A protein surface that mixes small nonpolar side chains, an aromatic ring, charged groups and exposed backbone poses a double problem: a binder must cover the greasy parts while replacing the water it strips from the polar ones. Here the surface belonged to the thiamine biosynthesis protein ThiS from Cellvibrionaceae, and the binder was a nanobody, whose three variable loops are called CDR1, CDR2 and CDR3.

Target sequence: MSHMHMIEISLNGELMQVPAGSLHTLIANTNPPGQPVAAAINGEFVPRSQHQQTQLQDGDLVDLVSPVGGG

Starting nanobody: DVQLVESGGGLVQAGGSLRLSCAASGFTVSSYDMYWGRQAPGKGREWVSGIISEGGLIAYASSVKGRFTISRDNAKNTLYLQMNNLKPEDTALYYCARDSGSGSPSGIDYWGQGTQVTVSS

Co-folded model of the target and the binder:
Amino acid sequence: MSHMHMIEISLNGELMQVPAGSLHTLIANTNPPGQPVAAAINGEFVPRSQHQQTQLQDGDLVDLVSPVGGG
Amino acid sequence: DVQLVESGGGLVQAGGSLRLSCAASGFTVSSYDMYWGRQAPGKGREWVSGIISEGGLIAYASSVKGRFTISRDNAKNTLYLQMNNLKPEDTALYYCARDSGSGSPSGIDYWGQGTQVTVSS
């Protein structure tokens, strides 16, 4: 069980500090509940079923695509 | 039985185009997240593109964005990958895959045997 550890990532080109955790948690904290989101990390597409087991690392380049903004 | 059969691979010169097909049977492609992946010789698997069942959201790996287009034809129950401006680094075995569903610990539950794409310089 980890305390709130902060890491730096790029989210859609914007640098930000986020709690260390899964890609799933990042999506949940930045998008409406239940909204489908497609994701890539460091230029590699990440299947939705793997979001929960995909851990973000300091320096990750994360791209999110959603229905309204990701068209 | 669930099956995914890829076709459309071949040898092509750099700058050329190919269209891959993934014929699905045993399930409806529009009901599942569907992906294209590839594996170059001696390298790990790389996810290339995906189309999410809900709303049809599409995403690409940065290495192929602007050159590749994923699509599906629900009447033919088939997933496609249109590959334009091919480069030697695109040389790989290309395969399609089905996601078992959101929240499943098993993740990708079916994939085909793949179709080889070879891009000569």
């Amino acid at each position: 069980m980890s305390h709130m550890h902060m890491i730096e990532i790029s989210l859609n080109g914007e640098l930000m500090q986020v709690p260390a955790g899964s890609l799933h948690t990042l999506i949940a904290n930045t998008n409406p509940p239940g909204q489908p989101v497609a994701a890539a990390i460091n230029g590699e597409f990440v299947p939705r079923s793997q979001h929960q087991q995909t851990q973000l690392q300091d320096g990750d380049l994360v791209d999110l695509v959603s229905p309204v903004g990701g068209g | 039985d669930v099956q995914l059969v890829e076709s459309g691979g071949g040898l092509v010169q750099a700058g050329g185009s190919l269209r891959l097909s993934c014929a699905a049977s045993g399930f409806t492609v529009s009901s599942y997240d569907m992906y294209w992946g590839r594996q170059a010789p001696g390298k790990g698997r790389e996810w290339v593109s995906g189309i999410i069942s809900e709303g049809g959201l599409i995403a690409y790996a940065s290495s192929v964005k602007g050159r590749f287009t994923i699509s599906r034809d629900n009447a033919k129950n088939t997933l496609y990958l249109q590959m334009n401006n091919l480069k030697p680094e695109d040389t790989a075995l290309y395969y399609c895959a089905r996601d078992s569903g959101s929240g499943s610990p098993s993740g990708i539950d079916y994939w085909g045997q793949g179709t080889q794409v070879t891009v000569s310089s």

All structures and outcomes were computed, and none was confirmed by experiment. Each step introduced mutations into the template, the best binder so far, and was compared with it.

In step 1, when G103S+S104G was applied to the binder, predicted binding went up. The starting nanobody could not be placed reliably on the target, whereas the variant docked with CDR3 against a polar helix. Binder Ser103 hydrogen-bonded to target Gln52, and the backbone of binder Gly104 bonded to target Gln50 and to the backbone of target Ser49. Either the new hydroxyl or the relocated flexibility of glycine may have helped. The variant became the template.

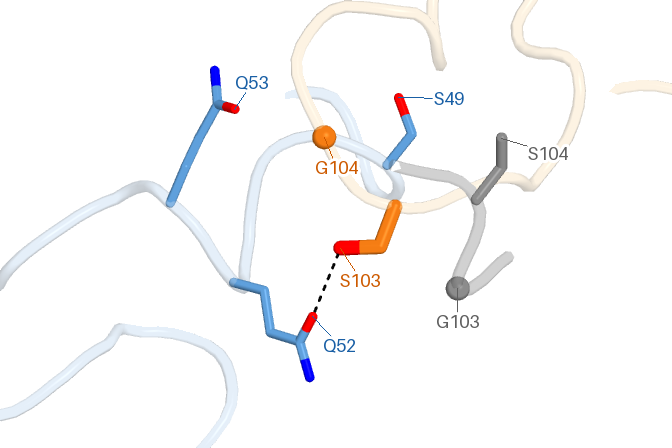
G103S+S104G near target Ser49, Gln52 and Gln53, with the old binder laid onto the new pose, old side chains in gray, new ones in orange and target residues in blue. Here and below, any dashes link polar atoms that lie close in one sampled model; the text counts only contacts that most of the models share.

Step 2 placed G50L in CDR2, and modelled affinity roughly matched that of the template. Binder Gly50 had only grazed target Phe45, while leucine packed against both Phe45 and Ala38. The pose shifted, adding contacts with target Pro67 and Val68, but binder Tyr35 and Trp47 left target Pro47, and Tyr35 lost its bond to the target Arg48 backbone. Gains and losses apparently cancelled, and the template was kept.

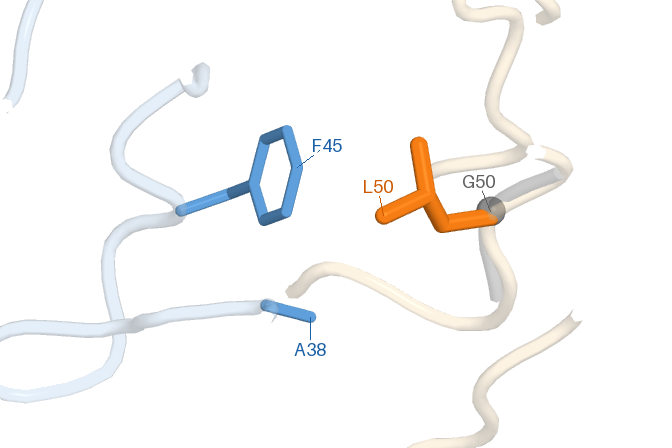
G50L beside target Ala38 and Phe45, with the old binder laid onto the new pose.

In step 3, the D99E variant's predicted engagement with the target faded. Binder Asp99, in CDR3, had rested against target Ser49 and hydrogen-bonded to its side chain and backbone. With glutamate, no dependable pose emerged. Because the charge was unchanged, the extra methylene probably carried the carboxylate past its partners. Asp99 was retained.

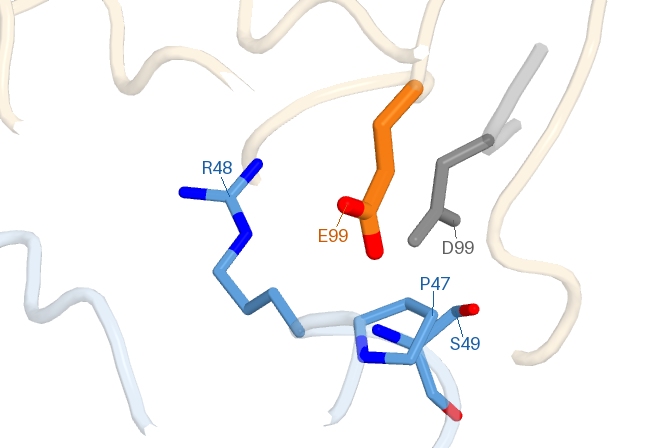
D99E with target Pro47, Arg48 and Ser49.

With I52L+S102H applied in step 4, computed binding rose, and both mutations were carried forward. In CDR2, binder Ile52 had lain against target Arg48, and leucine reached target Ala38 as well. In CDR3, His102 merely brushed target Ser49, as serine had. Moving the branch point of residue 52 outward may have improved the fit, although neither mutation was tested alone.

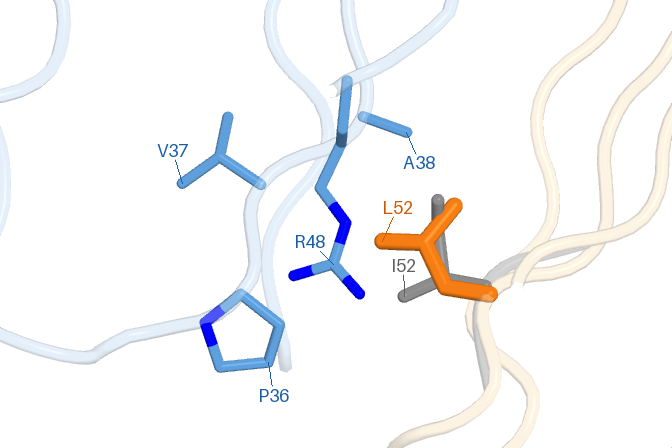
I52L among target Pro36, Val37, Ala38 and Arg48.

Step 5 put G50L on the new template, and predicted affinity was about the same. Leucine again replaced a marginal contact with packing against target Ala38 and Phe45. Other contacts formed, including a bond from binder Trp47 to the Phe45 backbone, but binder Tyr35 lost its hold on target Phe45 and Arg48, and Trp47 left target Pro47. The added bulk seemed only to redistribute contacts, and it was not adopted.

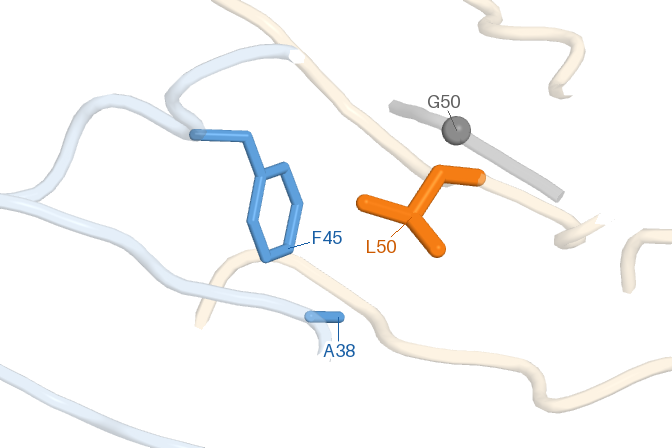
G50L with target Ala38 and Phe45.

In step 6, the G50L+I108H variant's modelled engagement weakened, and it was set aside. Leu50 packed as before, with a similar exchange of surrounding contacts. In CDR3, binder Ile108 had rested on target Pro47, whereas histidine found no lasting partner. Since G50L alone had been neutral on this template, the decline pointed to I108H, plausibly because a polar imidazole suited the proline ring less well than an aliphatic chain.

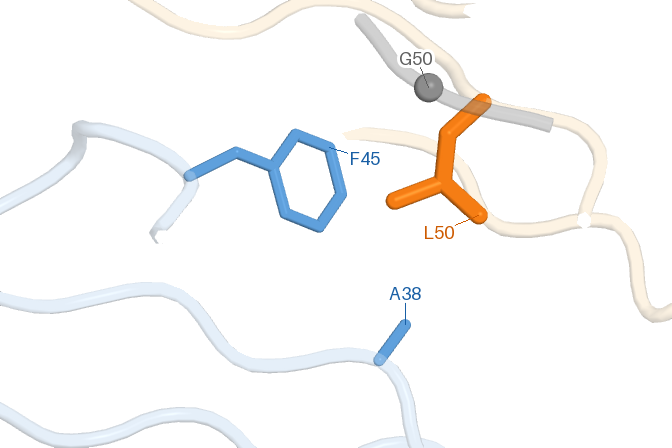
G50L, one mutation of the pair, next to target Ala38 and Phe45.

When S103H was introduced in step 7, predicted binding went down. Binder Ser103 had bonded to target Gln52, but histidine made no persistent contact. The neighbouring Gly104 also lost its backbone bonds to target Ser49 and Gln50, and binder Leu57 parted from target Val37. The larger ring probably displaced this stretch of CDR3 from the helix. Serine stayed.

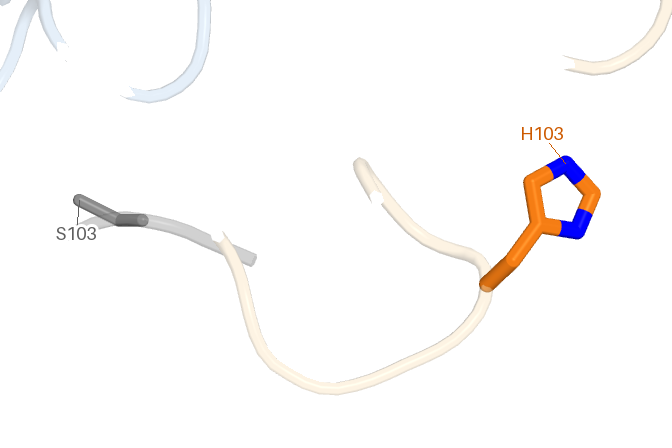
S103H, with the old binder laid onto the new pose.

Step 8 introduced Y35D+L52V, and computed affinity fell far below that of the template. Binder Tyr35, in CDR1, had covered target Phe45 and Pro47 and bonded to the Arg48 backbone, while binder Leu52 had met target Ala38 and Arg48. The variant could not be docked with confidence and was dropped. A carboxylate beside nonpolar rings, a shorter reach at position 52, or both could have been responsible.

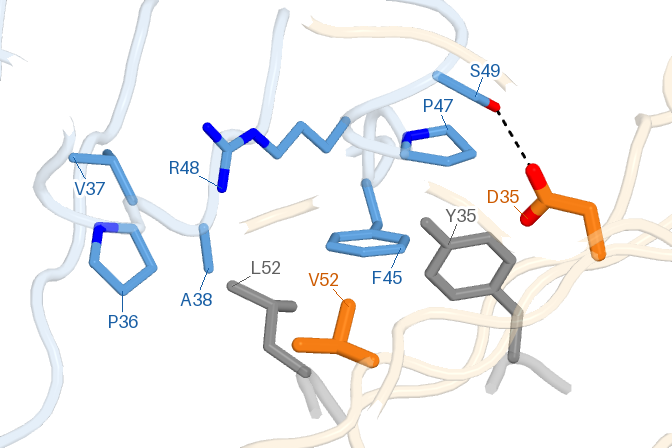
Y35D+L52V with target residues including Ala38, Phe45, Pro47 and Arg48.

In step 9, the S103G variant's engagement was predicted to remain steady, and the template stood. Glycine gave up the binder's hydrogen bond to target Gln52 and only skimmed target Ser49. That bond therefore appeared dispensable here, which suggested that the earlier histidine had suffered from its size more than from the missing hydroxyl.

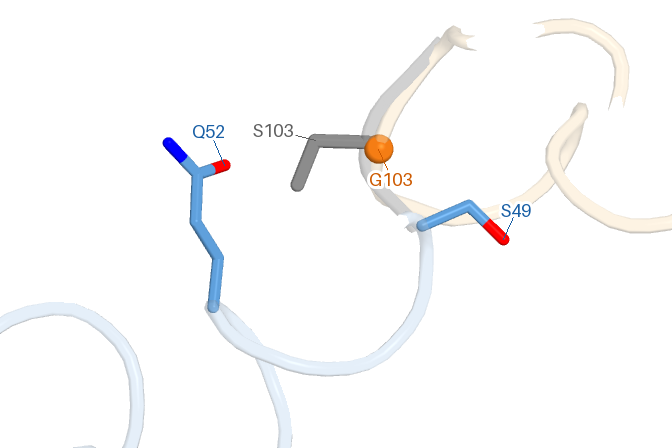
S103G near target Ser49 and Gln52.

Once D99Y was applied in step 10, modelled binding dropped sharply. The hydrogen bonds from binder Asp99 to target Ser49 gave way to a complex with no credible arrangement. Together with the glutamate result, this implied that the position needed a short acceptor that could fit close to the start of the target helix. The mutation was discarded.

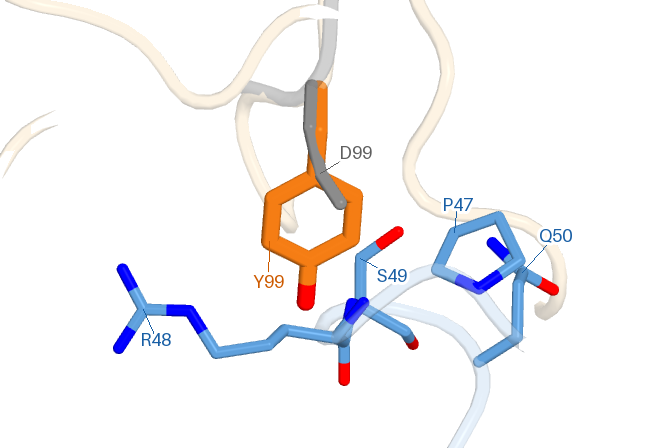
D99Y near target Pro47, Arg48, Ser49 and Gln50, with the variant laid onto the earlier design's pose.

Step 11 placed L57V in CDR2, and predicted affinity increased relative to the template. Binder Leu57 had lain across target Val37, Ala38, Val65, Ser66 and Pro67. Valine kept most of that patch, exchanging Val37 for Pro36, while binder Leu52 took over the Val37 contact. The smaller side chain may have let these binder residues share the nonpolar surface more comfortably. Val57 entered the template.

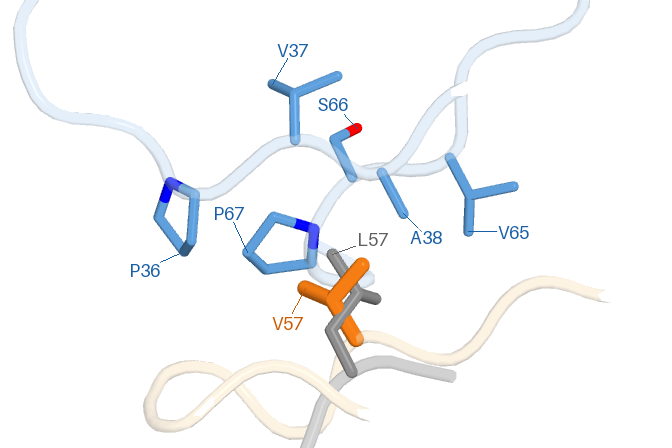
L57V with target Pro36, Val37, Ala38, Val65, Ser66 and Pro67.

In step 12, the L52H+S53G variant's computed engagement faded severely. Binder Leu52 had spanned target Pro36, Val37, Ala38 and Arg48, whereas binder Ser53 had scarcely reached Arg48. No reliable pose remained. Histidine may have been too polar for that patch, or glycine may have loosened CDR2, and the pair could not distinguish these explanations. Neither mutation was kept.

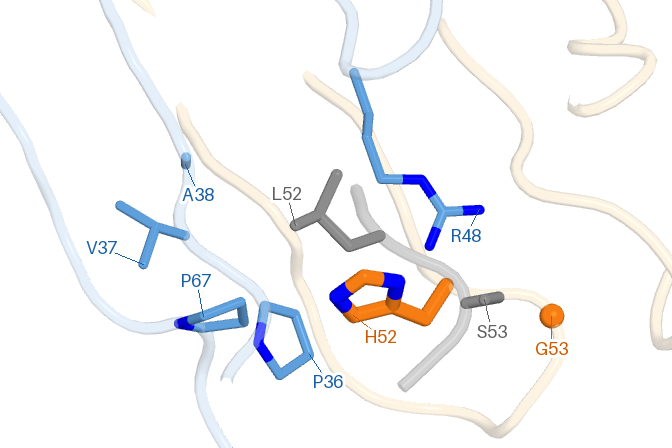
L52H+S53G with target Pro36, Val37, Ala38, Arg48 and Pro67.

When Y35P was applied in step 13, predicted binding went up. Proline kept the tyrosine's packing against target Phe45 but gave up target Pro47 and the bond to the Arg48 backbone. Binder Asp99 now bonded to that backbone instead, and the main chain of framework residue Trp47 gained hydrogen bonds to target Glu44 and the Phe45 backbone. A compact nonpolar residue may have allowed the main chains to approach more closely. Pro35 was carried forward.

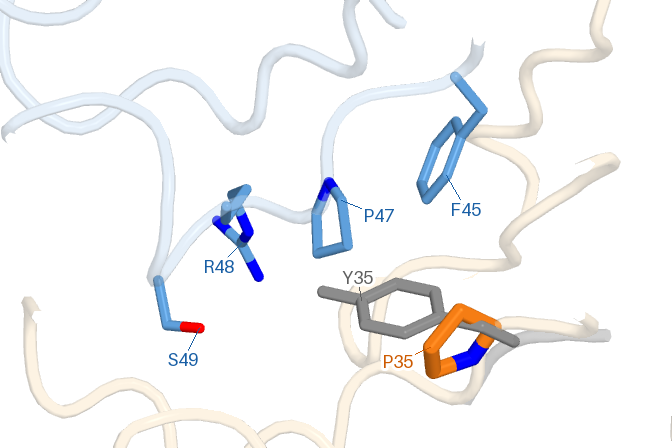
Y35P with target Phe45, Pro47, Arg48 and Ser49.

Step 14 introduced E54D+S103G, and modelled affinity decreased greatly, leaving the template unchanged. In CDR2, Asp54 still touched target Pro36 but lacked the salt bridge that Glu54 had made with target Arg48. Binder Gly103 lost target Gln52, and backbone bonds from binder Gly104 to the helix and from Trp47 to target Glu44 disappeared. Aspartate was plausibly too short for the bridge, but S103G had been neutral only on an earlier template and could have contributed.

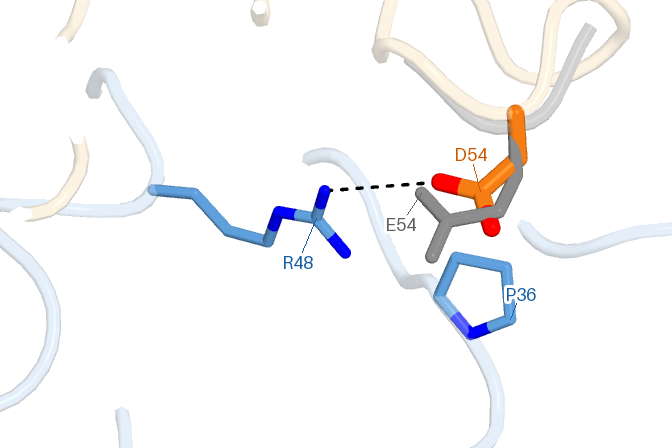
E54D beside target Pro36 and Arg48.

In step 15, the E54I+P105Y variant's predicted engagement fell steeply, and it was rejected. Binder Glu54 had packed against target Pro36 and paired with Arg48, while Pro105 in CDR3 had lightly touched target Gln50 and Gln53. The variant had no convincing placement. Isoleucine could not form a salt bridge, and removing proline may also have reshaped the loop, so the cause remained unresolved.

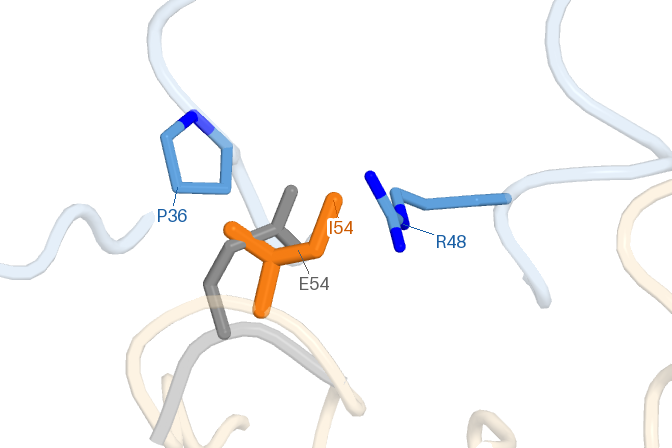
E54I beside target Pro36 and Arg48.

With S100N applied in step 16, computed binding stayed flat. Neither serine nor asparagine at this CDR3 position was in sustained contact with the target, consistent with a mild polar exchange outside the contact surface. The template kept Ser100.

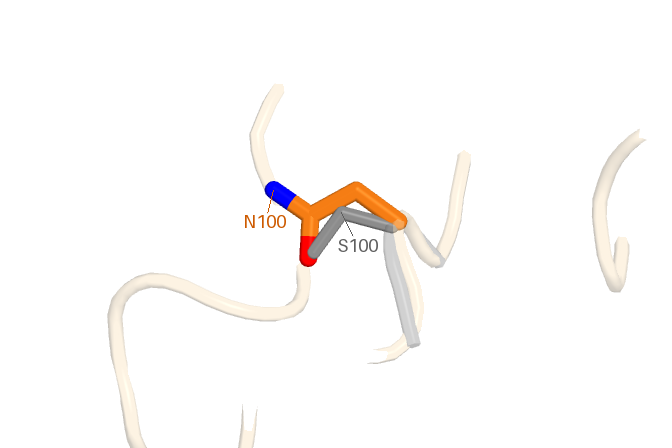
S100N in the binder.

Step 17 introduced G50L+I108Y, and predicted affinity was much lower than the template's. Binder Leu50 packed against target Phe45, and Tyr108 met target Pro47 as isoleucine had. Despite gains elsewhere, including a bond from binder Ser53 to target Arg48, binder Trp47 lost its backbone bonds to target Glu44 and Phe45 and its packing on Pro47. One or both enlarged side chains may have pushed the framework away. Neither was retained.

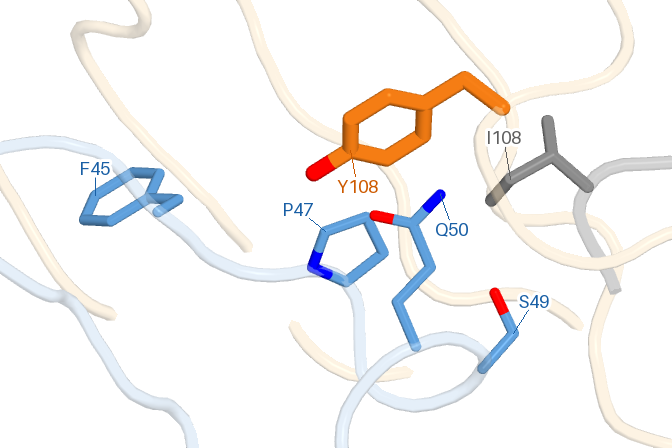
I108Y with target Phe45, Pro47, Ser49 and Gln50.

In step 18, the I58T variant's modelled engagement intensified, and it became the template. Isoleucine and threonine at this CDR2 position both made only glancing contact with target Ala38 and Val65. Threonine preserved the branched shape and added polarity, but the contacts did not explain the gain.

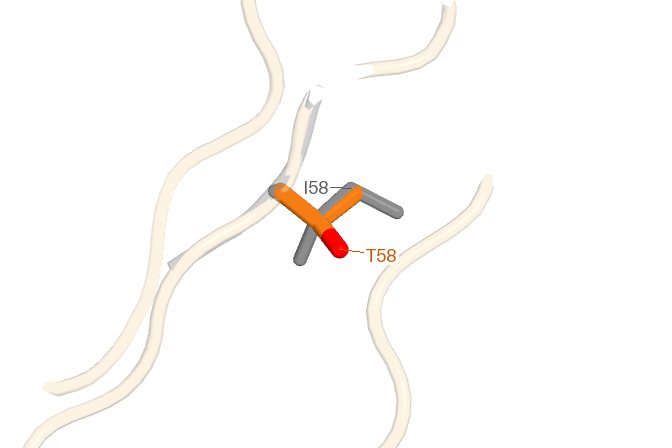
I58T in the binder.

When S103I+G107L was applied in step 19, predicted binding went down markedly. Binder Ile103 lost the serine's contact with target Gln52, and Leu107 only grazed target Ser49, where glycine had grazed Ser49 and Gln50. Binder Ser106 gained packing against Ser49, but the backbone bonds from Gly104 to the helix and from Trp47 to target Glu44 were lost. As with S103H, bulk seemed to unseat CDR3, although either mutation could have done so. The pair was discarded.

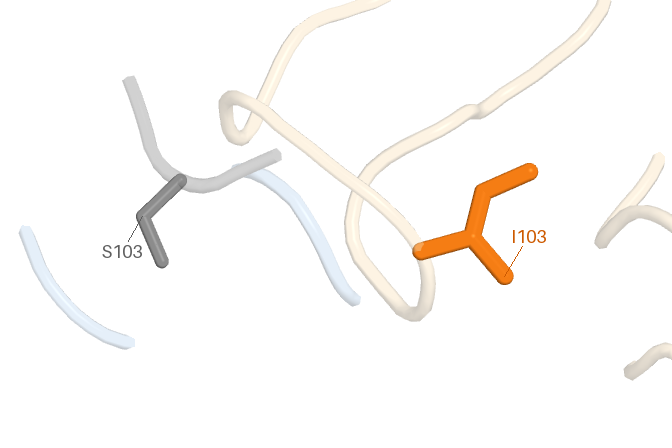
S103I, with the old binder laid onto the new pose.

The best design overall was the template from step 18, which carried Y35P+I52L+L57V+I58T+S102H+G103S+S104G. It was predicted to bind far better than the starting nanobody, and its interface was modelled with confidence.

Final sequence: DVQLVESGGGLVQAGGSLRLSCAASGFTVSSYDMPWGRQAPGKGREWVSGILSEGGVTAYASSVKGRFTISRDNAKNTLYLQMNNLKPEDTALYYCARDSGHSGPSGIDYWGQGTQVTVSS

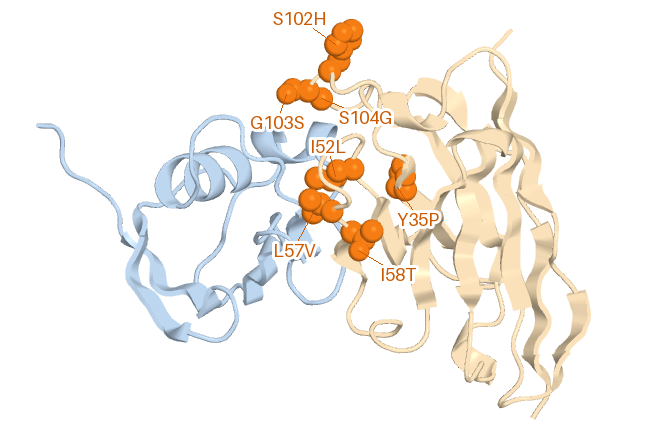
The whole final complex, with the target in pale blue, the binder in pale orange and side chains that differ from the start as orange spheres.

On the target's nonpolar surface, the predictions favored aliphatic side chains of modest size. Binder Leu52 and Val57 covered the patch formed by target Pro36 to Ala38 and Val65 to Pro67, binder Pro35 and Ala59 met target Phe45, and binder Ile108 met target Pro47. The framework also carried the interface: Trp47 packed against Phe45 and Pro47, and its backbone and that of Ser62 bonded along target Gly43 to Phe45. Threonine was preferred to isoleucine at binder position 58, for no evident reason.

At the polar helix, the predictions favored acids of suitable length and a slim loop. Binder Asp33 and Glu54 formed salt bridges with target Arg48, the short Asp99 bonded to target Ser49 and the Arg48 backbone, and a small residue at 103 accompanied the backbone bonds from Gly104 to target Ser49 and Gln50. The predictions disfavored longer side chains at binder position 99, bulk at 103 and histidine at 108, and leucine at 50 brought no net benefit. On the weaker evidence of paired mutations, they also argued against a negative charge at 35, valine or histidine at 52, tyrosine at 108, and shortening or removing the acid at 54.